# Mutating a minibinder against a DUF4097 domain-containing protein

The target is a DUF4097 domain-containing protein from *Thermococcus paralvinellae*.

Target sequence: MIFESVEKIKVSIENGTITVEGWNEGYVEVEYTATDEAGIITKMEGNKLIIETPRRRFFKLFKNSPKGEVNVKINIPSDVPVQVVIANGSVNGRNALFELISSVNCDISLEGCRAKTLATVSGRIRASIKTADSLTVATVNGPIELTLEELEDNVTVSSVNGDIHIFLSEFCDAKIRANAVNGSIHIEDTHSINAGKYGVNVSTLNGSITIELI

Starting binder sequence: EPVDRLTAAFAAEFAKALRKLKKAEEDADDGSDENAAKLRRARRQVSDIVLAWVRVLLENPKDRFMPDGSEDDWKKLAADFSDDSRFSLPPRR

Co-folded model of the target and the binder:
């Protein structure tokens, strides 16, 4: 499926995998596979592309019906913002812009992306961020691993239960504030913590914080 | 969009509450009734902040995908954080 003149995309999947890849074309390409009669609905609302699994009220008559999974692959221009809502599964991104990933039980894996908000209740967050501009990363249960190549504003990272590991490039102009209530903090001494322009604020209730220079 | 702003608000309030909690745990080592009460309030504040944010994350898919399942997920998380007699912030120390 091909969509032109897309300025924003919203993807809402109940169960499955969402893969988003930035490309050099000017249009959006969407492909999907599904199990157990699962499917997606696509629609354009102005220049906003909406991709979603059907609302449950279409399936209320089939109590205990099999619930399928959908696997959505999206090729998108790298500067078109993506919003993701997913209940169960995973989000994989490469060279894309994630304005929001909001999830419940979801592993998030990003390579060379830009992001603003990454949030899940449970799951692993592993993200390599090219440029962080007011990035918030938050989870209740699960580890967070971030690689930050360049900062343009403050970064906030929060976990209730889980270790946080942050890798900063030498090009980050960062100052670190870390708080682990029940856990240890390790911050590599070779980085200039108090001289940086942008705050990297890291908090966990139960877990350890490690911040390294790469 | 509302989840984006609410998550940023959560992250800010959570960080502030954790600083208060860490201070309250340190102060409670003196064994006084006053500092024990402050520690209990700090723990409740953390629990309330987390549960409010979790409800935001669950409500978005609940209306659309998981009206029955979301309630079960909420009940499980609320049990982890809502009962003072069982409320523990593990691991300790």
């Amino acid at each position: 499926m091909i969509f032109e003149s897309v300025e924003k995309i919203k993807v809402s999947i109940e169960n499955g995998t969402i893969t988003v890849e930035g490309w050099n074309e000017g249009y959006v390409e969407v492909e999907y596979t599904a199990t157990d009669e699962a499917g997606i609905i696509t629609k354009m609302e102005g220049n906003k592309l909406i991709i979603e699994t059907p609302r449950r009220r279409f399936f209320k008559l089939f109590k205990n019906s099999p619930k399928g999974e959908v696997n959505v692959k999206i090729n998108i221009p790298s500067d078109v913002p993506v919003q993701v809502v997913i209940a169960n599964g995973s989000v994989n991104g490469r060279n894309a812009l994630f304005e929001l990933i909001s999830s419940v039980n979801c592993d998030i894996s990003l390579e060379g992306c830009r992001a603003k908000t990454l949030a899940t209740v449970s799951g692993r967050i592993r993200a390599s961020i090219k440029t962080a501009d007011s990035l918030t990363v938050a989870t209740v249960n699960g580890p967070i691993e971030l690689t930050l190549e360049e900062l343009e504003d403050n970064v906030t990272v929060s976990s209730v239960n889980g270790d946080i590991h942050i890798f900063l490039s030498e090009f980050c102009d960062a100052k670190i504030r870390a708080n682990a209530v029940n856990g240890s903090i390790h911050i590599e001494d070779t980085h200039s913590i108090n001289a940086g322009k942008y705050g990297v604020n890291v908090s966990t209730l139960n877990g350890s914080i490690t911040i390294e220079l790469i | 969009e509302p989840v984006d702003r609410l998550t940023a608000a959560f992250a800010a309030e959570f960080a502030k509450a954790l600083r208060k909690l860490k201070k309250a745990e340190e102060d409670a080592d003196d064994g006084s009734d006053e500092n024990a009460a402050k520690l209990r309030r700090a723990r409740r504040q953390v629990s309330d902040i987390v549960l409010a944010w979790v409800r935001v994350l669950l409500e978005n898919p609940k209306d659309r995908f998981m009206p029955d399942g979301s309630e079960d997920d909420w009940k499980k998380l609320a049990a982890d954080f809502s009962d003072d007699s069982r409320f523990s912030l593990p691991p300790r120390r």

All structures and effects on binding described here come from computation rather than measurement.

## Variant 1: L58H

Leu58, on the binder's second helix, rests against the target's Val104. Replacing it with histidine is predicted to be strongly deleterious. No reliable binding pose emerges, probably because a polar ring is a poor partner for valine's hydrocarbon side chain. The starting design remains the parent sequence.

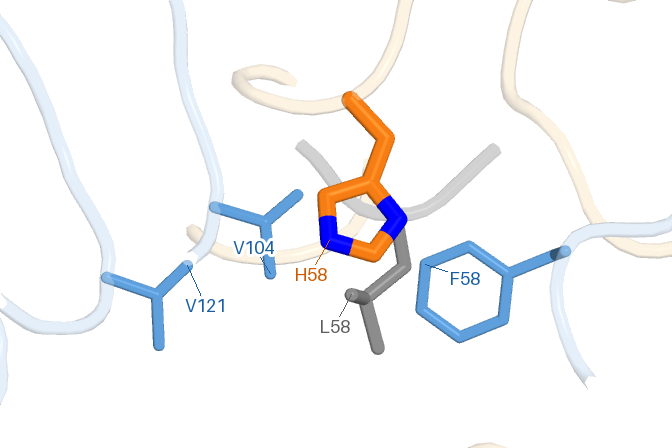
L58H near target Phe58, Val104 and Val121, with the old side chain in gray, the new one in orange and target residues in blue. Only one of the repeated predictions is pictured each time, with dashes for its possible hydrogen bonds; the text counts only contacts that most of the models share.

## Variant 2: F14L/F65Y/R92E

Phe14, on the binder's first helix, covers target Ser158, Ser159 and Val160. Phe65, ending the second helix, lies over target Ser12, Ile13 and Glu14, while binder Arg92 has no lasting partner. Predicted affinity is far lower, and the binder's placement becomes uncertain. Shrinking one aromatic side chain or adding a hydroxyl to the other could spoil the fit, but the effects cannot be separated.

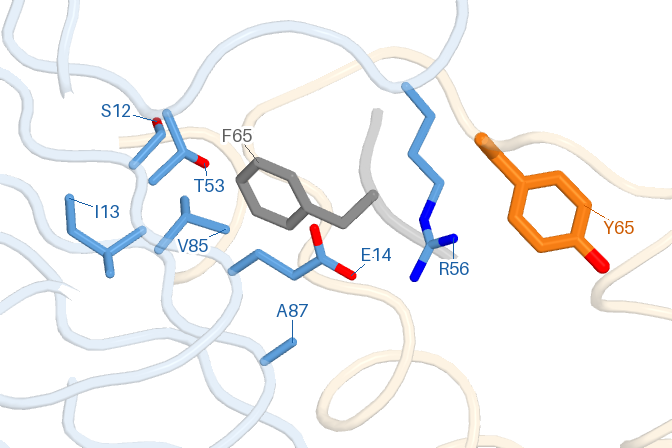
F65Y overlaid on the parent's pose, near target Ser12, Ile13 and Glu14.

## Variant 3: R64Q/F65R/L77E

Binder Arg64, next to Phe65 and its contacts, forms a salt bridge with target Glu52. Leu77, on the third helix, makes no consistent contact. Together these mutations are predicted to destabilize the complex severely, leaving no convincing pose. Putting a flexible, charged arginine where a flat ring was packed is one plausible cause, though any of the three may contribute.

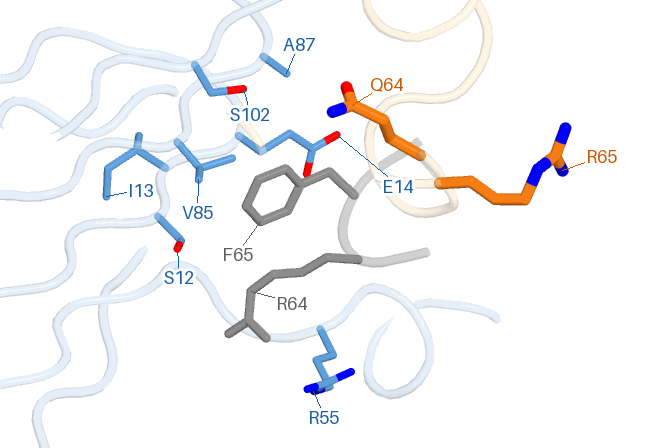
R64Q/F65R placed on the parent's pose, with target Ser12, Glu14 and Arg55.

## Variant 4: A11D/F14Y/L77F

Binder Ala11 grazes target Thr136, Thr156 and Ser158, one helical turn from where Phe14 meets target Val160. Binder Leu77 is still unengaged. This variant is expected to be a much weaker binder. Its pose is unresolved, but aspartate and tyrosine would both bring polar groups to the first helix's contact face, where shedding their water could be costly.

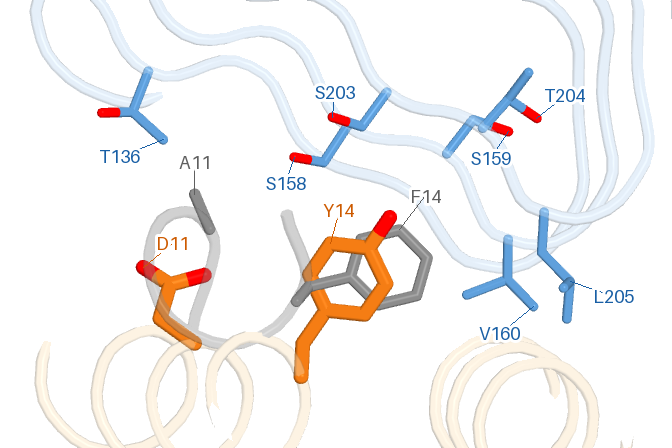
A11D/F14Y superimposed on the parent's pose, beside target Thr136, Ser158 and Val160.

## Variant 5: R64N

Besides pairing with target Glu52, binder Arg64 hydrogen-bonds to the backbone of target Thr53 and leans on the similarly charged Arg55. Asparagine here is predicted to be highly damaging, and no dependable pose is found. Its short side chain probably gives up arginine's contacts without the reach to make replacements.

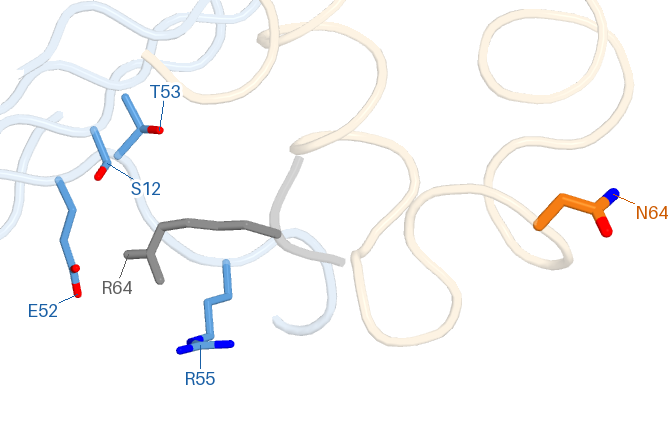
R64N overlaid on the parent's pose, among target Ser12, Glu52, Thr53 and Arg55.

## Variant 6: Q45E/S85Q/P90I

Gln45 on the second helix and Ser85 on the third have no regular target partners, and Pro90 in the binder's tail only brushes target Asn206. The combination is predicted to be beneficial and becomes the parent sequence.

None of the new side chains holds a steady contact. Elsewhere, binder Phe65 gains target Ala87, binder Phe81 gains target Val121, and binder Arg64 stops packing against target Arg55. The benefit may be indirect, since contacts at the mutated sites do not explain it.

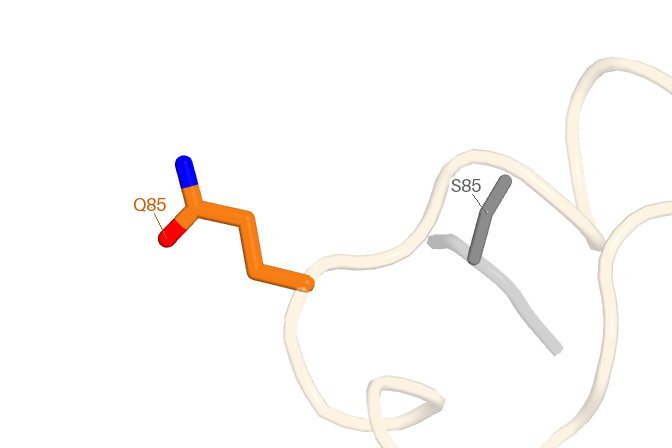
S85Q with the old binder laid onto the new pose and no target residue near enough to draw.

## Variant 7: P67Q/R86M

Pro67 sits in a binder loop without a stable contact, while Arg86 on the third helix makes a backbone hydrogen bond to target Asn161. The pair is predicted to be neutral and is not kept. Gln67 meets target Arg55 and Met86 meets target Val160, but binder Leu89 leaves target Leu205, so gains and losses may cancel.

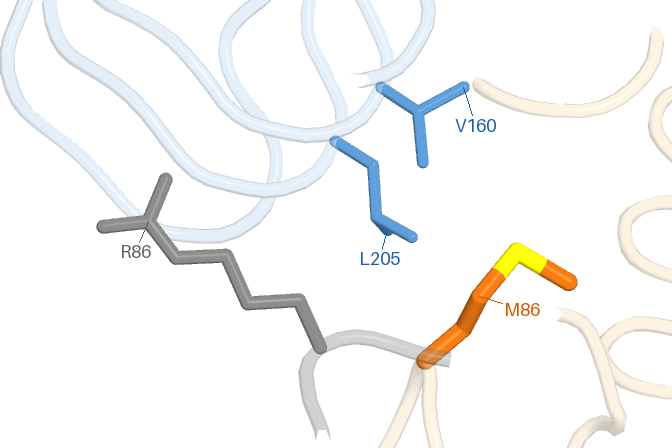
R86M near target Val160 and Leu205, with the old binder laid onto the new pose.

## Variant 8: E1S/D4Q

At the binder's N-terminus, Glu1 has no fixed partner and Asp4 lies against target Thr117. Predicted affinity is essentially unchanged, and the parent sequence stays. Gln4 keeps that contact and hydrogen-bonds to the backbone of target Glu99, while Ser1 skims target Gln83 and Leu100. The new bond may simply replace one to water.

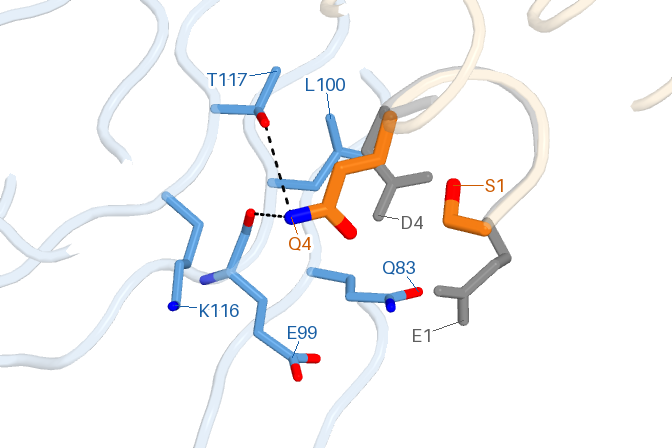
E1S/D4Q alongside target Gln83, Glu99, Leu100 and Thr117.

## Variant 9: R93N

Arg93, the binder's last residue, makes no sustained contact with the target. Its mutation to asparagine is predicted to be strongly deleterious, and the binder has no well-defined placement. The contacts offer no explanation for so large an effect.

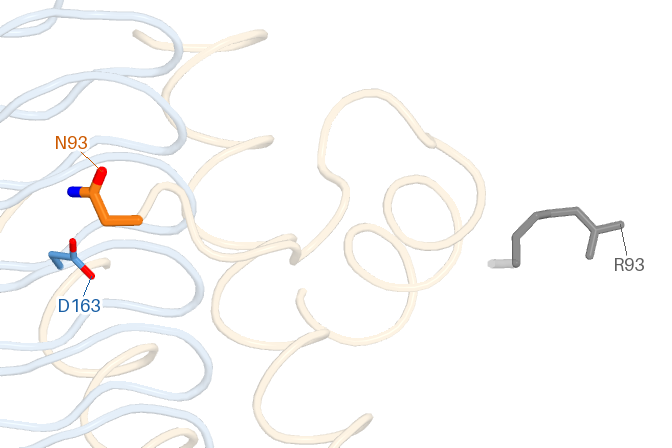
R93N placed on the parent's pose, with target Asp163.

## Variant 10: A11V/R64E/R93N

Binder Arg64 now bonds to target Ser12 and Glu52, close to the target's positive Lys10 and Arg55. Its charge is reversed, the lightly touching Ala11 is enlarged, and the tail mutation R93N returns. A far weaker binder is expected, with no trustworthy pose. Because R93N alone has a similar outcome, this says little about the other two mutations.

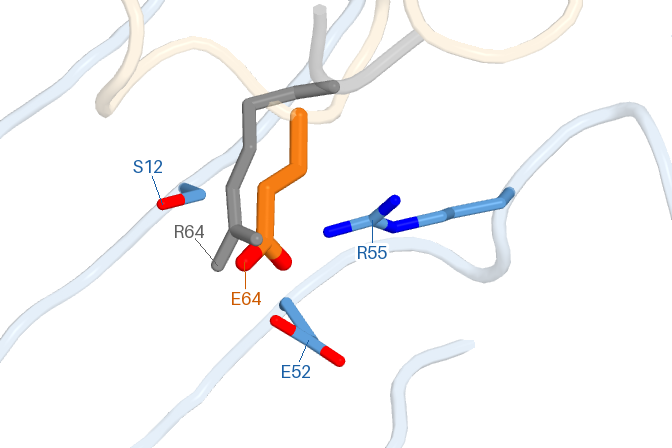
R64E overlaid on the parent's pose, near target Ser12, Glu52 and Arg55.

## Variant 11: R64E/F81Y

The same charge reversal accompanies a mutation of Phe81, which reaches from the third helix to target Val121 and Val140. This pair is predicted to destabilize the complex greatly, and the pose is again uncertain. Repulsion from target Glu52 or a hydroxyl beside the valines might be costly in this parent sequence, but neither mutation is tested alone.

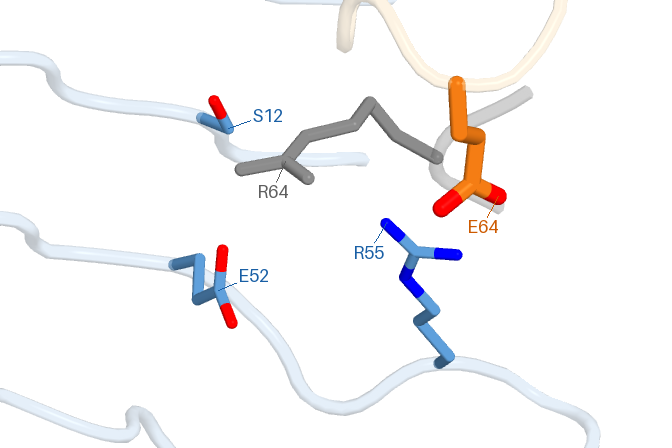
R64E from this pair, set on the parent's pose beside target Ser12, Glu52 and Arg55.

## Variant 12: D4Q/L57F/R86Q

Leu57, on the second helix, fits against target Thr120 and Val121. Binder Asp4 and Arg86 contact target Thr117 and Asn161, respectively. With all three mutated, predicted affinity is much lower.

The binder shifts, Phe57 lies on target Ser102, and binder Asn60 loses target Val85 and Ser102. Gln86 has no lasting partner. Since D4Q and another mutation at position 86 appeared in neutral variants, the bulky ring at 57 is the likeliest cause.

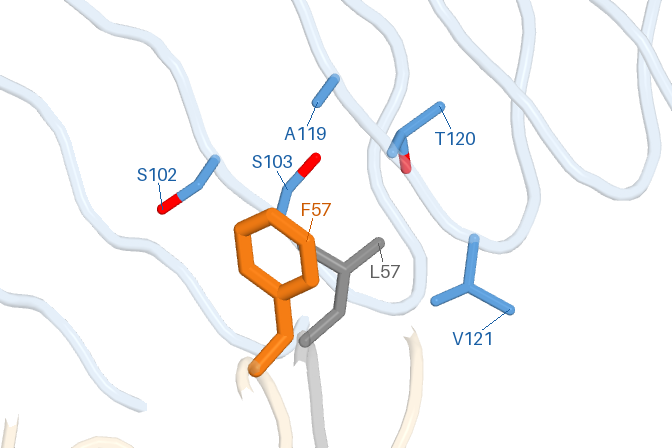
L57F among target Ser102, Ala119, Thr120 and Val121.

## Variant 13: P61V

Pro61, late in the second helix, touches target Val104. Valine here is predicted to be advantageous, and P61V joins the parent sequence. Val61 keeps that contact and adds target Ala87, while binder Leu57 gains target Ala119 and binder Asn60 loses target Val85. The branched side chain probably fills this nonpolar patch better, and it restores the backbone NH that proline lacks.

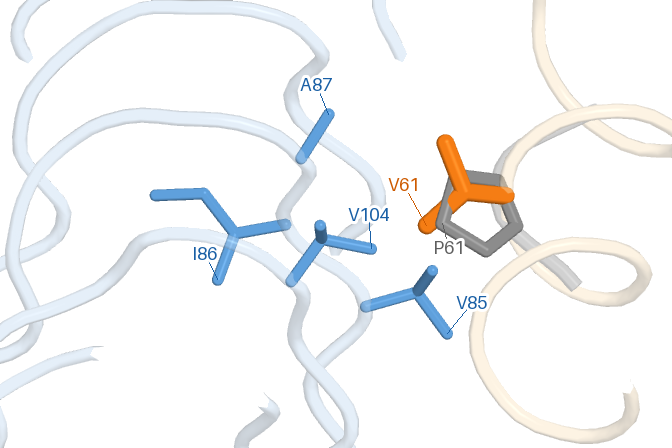
P61V next to target Val85, Ala87 and Val104.

## Variant 14: R64W

In the new parent sequence, Arg64 hydrogen-bonds to target Ser12 and sits near target Lys10. Tryptophan is predicted to be tolerated, without benefit, and is not retained. Its ring spreads over target Ser12, Ile13, Glu14, Arg55, Val85 and Ala87, but binder Phe65 loses its hold on Ser12 and Ile13. One aromatic residue appears to take surface from its neighbor.

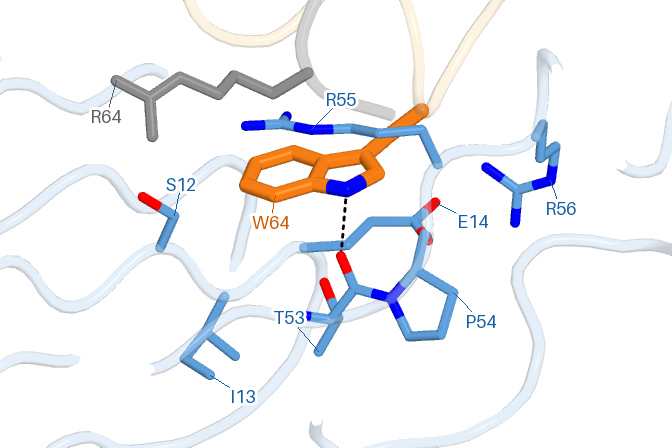
R64W with target Ser12, Ile13, Glu14 and Arg55, the old binder laid onto the new pose.

## Variant 15: R64E/G69M

Binder Arg64, still beside target Ser12 and Lys10, becomes glutamate, and Gly69, a loop residue with no steady partner, becomes methionine. These mutations are predicted to stabilize the complex, and both are carried forward.

Glu64 forms a salt bridge with target Lys10, keeps the bond to Ser12 and touches Val85, although the target's negative Glu52 is close. Met69 settles against target Phe58, and binder Met66 gains target Leu61. Either the charge pairing or the loop packing could be responsible. R64E appeared earlier in two strongly deleterious predictions, so the accompanying mutations and parent sequence seem to matter.

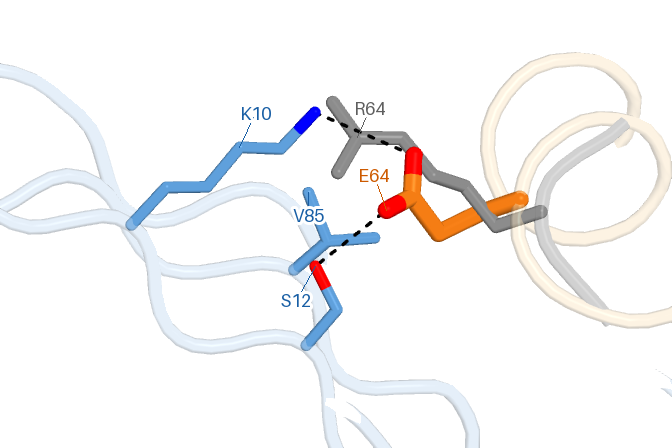
R64E with target Lys10, Ser12 and Val85.

## Variant 16: A11V/N60V/F81Y

Binder Ala11 touches target Thr156, binder Asn60 hydrogen-bonds to target Ser102, and binder Phe81 rests on target Val104 and Val121. Mutating all three is predicted to be neutral, so the parent sequence stands.

Val11 adds target Thr136, Tyr81 adds target Phe62, and Val60 trades the hydrogen bond for contact with target Val85. Extra packing may offset the lost bond. Tyrosine at 81 appears acceptable here, which cautions against blaming it alone for variant 11.

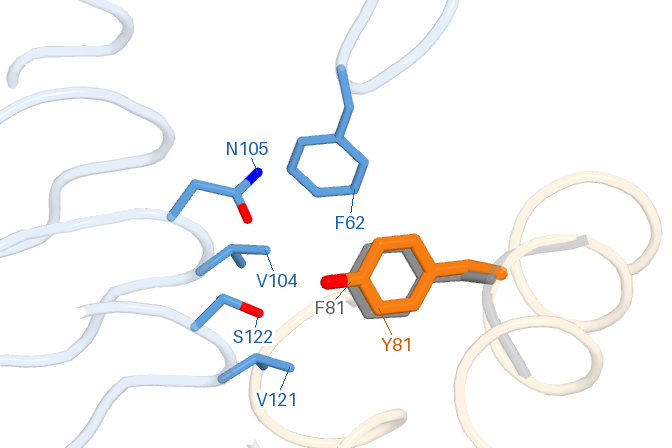
F81Y near target Phe62, Val104 and Val121.

## The final design

The best design is variant 15, which carries Q45E/P61V/R64E/G69M/S85Q/P90I. Its predicted affinity is far higher than that of the starting design, and its interface is modelled with confidence.

Final sequence: EPVDRLTAAFAAEFAKALRKLKKAEEDADDGSDENAAKLRRARREVSDIVLAWVRVLLENVKDEFMPDMSEDDWKKLAADFSDDQRFSLIPRR

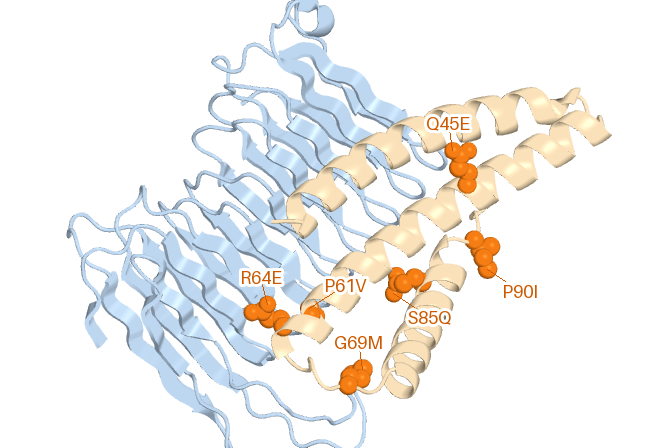
The whole final complex, with the target in pale blue, the binder in pale orange and side chains that differ from the start as orange spheres.

## What this target wants from a binder

The predictions favor hydrophobic side chains laid across the target's small strand residues and loop valines. On the first helix, Phe10, Phe14 and Leu18 cover target Ala138, Val160 and Val181. On the second, Trp53 covers target Ala119 and Val140, while aliphatic Leu57, Leu58 and Val61 meet target Val121, Val104 and Ala87. Of the retained mutations, only P61V has its predicted benefit shown in isolation.

Aromatic rings suit binder positions 65, over target Ser12 to Glu14, and 81, against target Val104 and Val121. Position 64 accommodates arginine, tryptophan or glutamate, depending on context. The favored combination pairs Glu64 with target Lys10 and places binder Met69 on target Phe58.

The predictions argue against histidine at binder position 58 and asparagine at 64 or, for unclear reasons, 93. More tentatively, because these mutations came with others, they disfavor a bulky ring at 57, a charge at 11 and replacing Phe14 or Phe65. They also give little reward for new contacts that displace existing ones.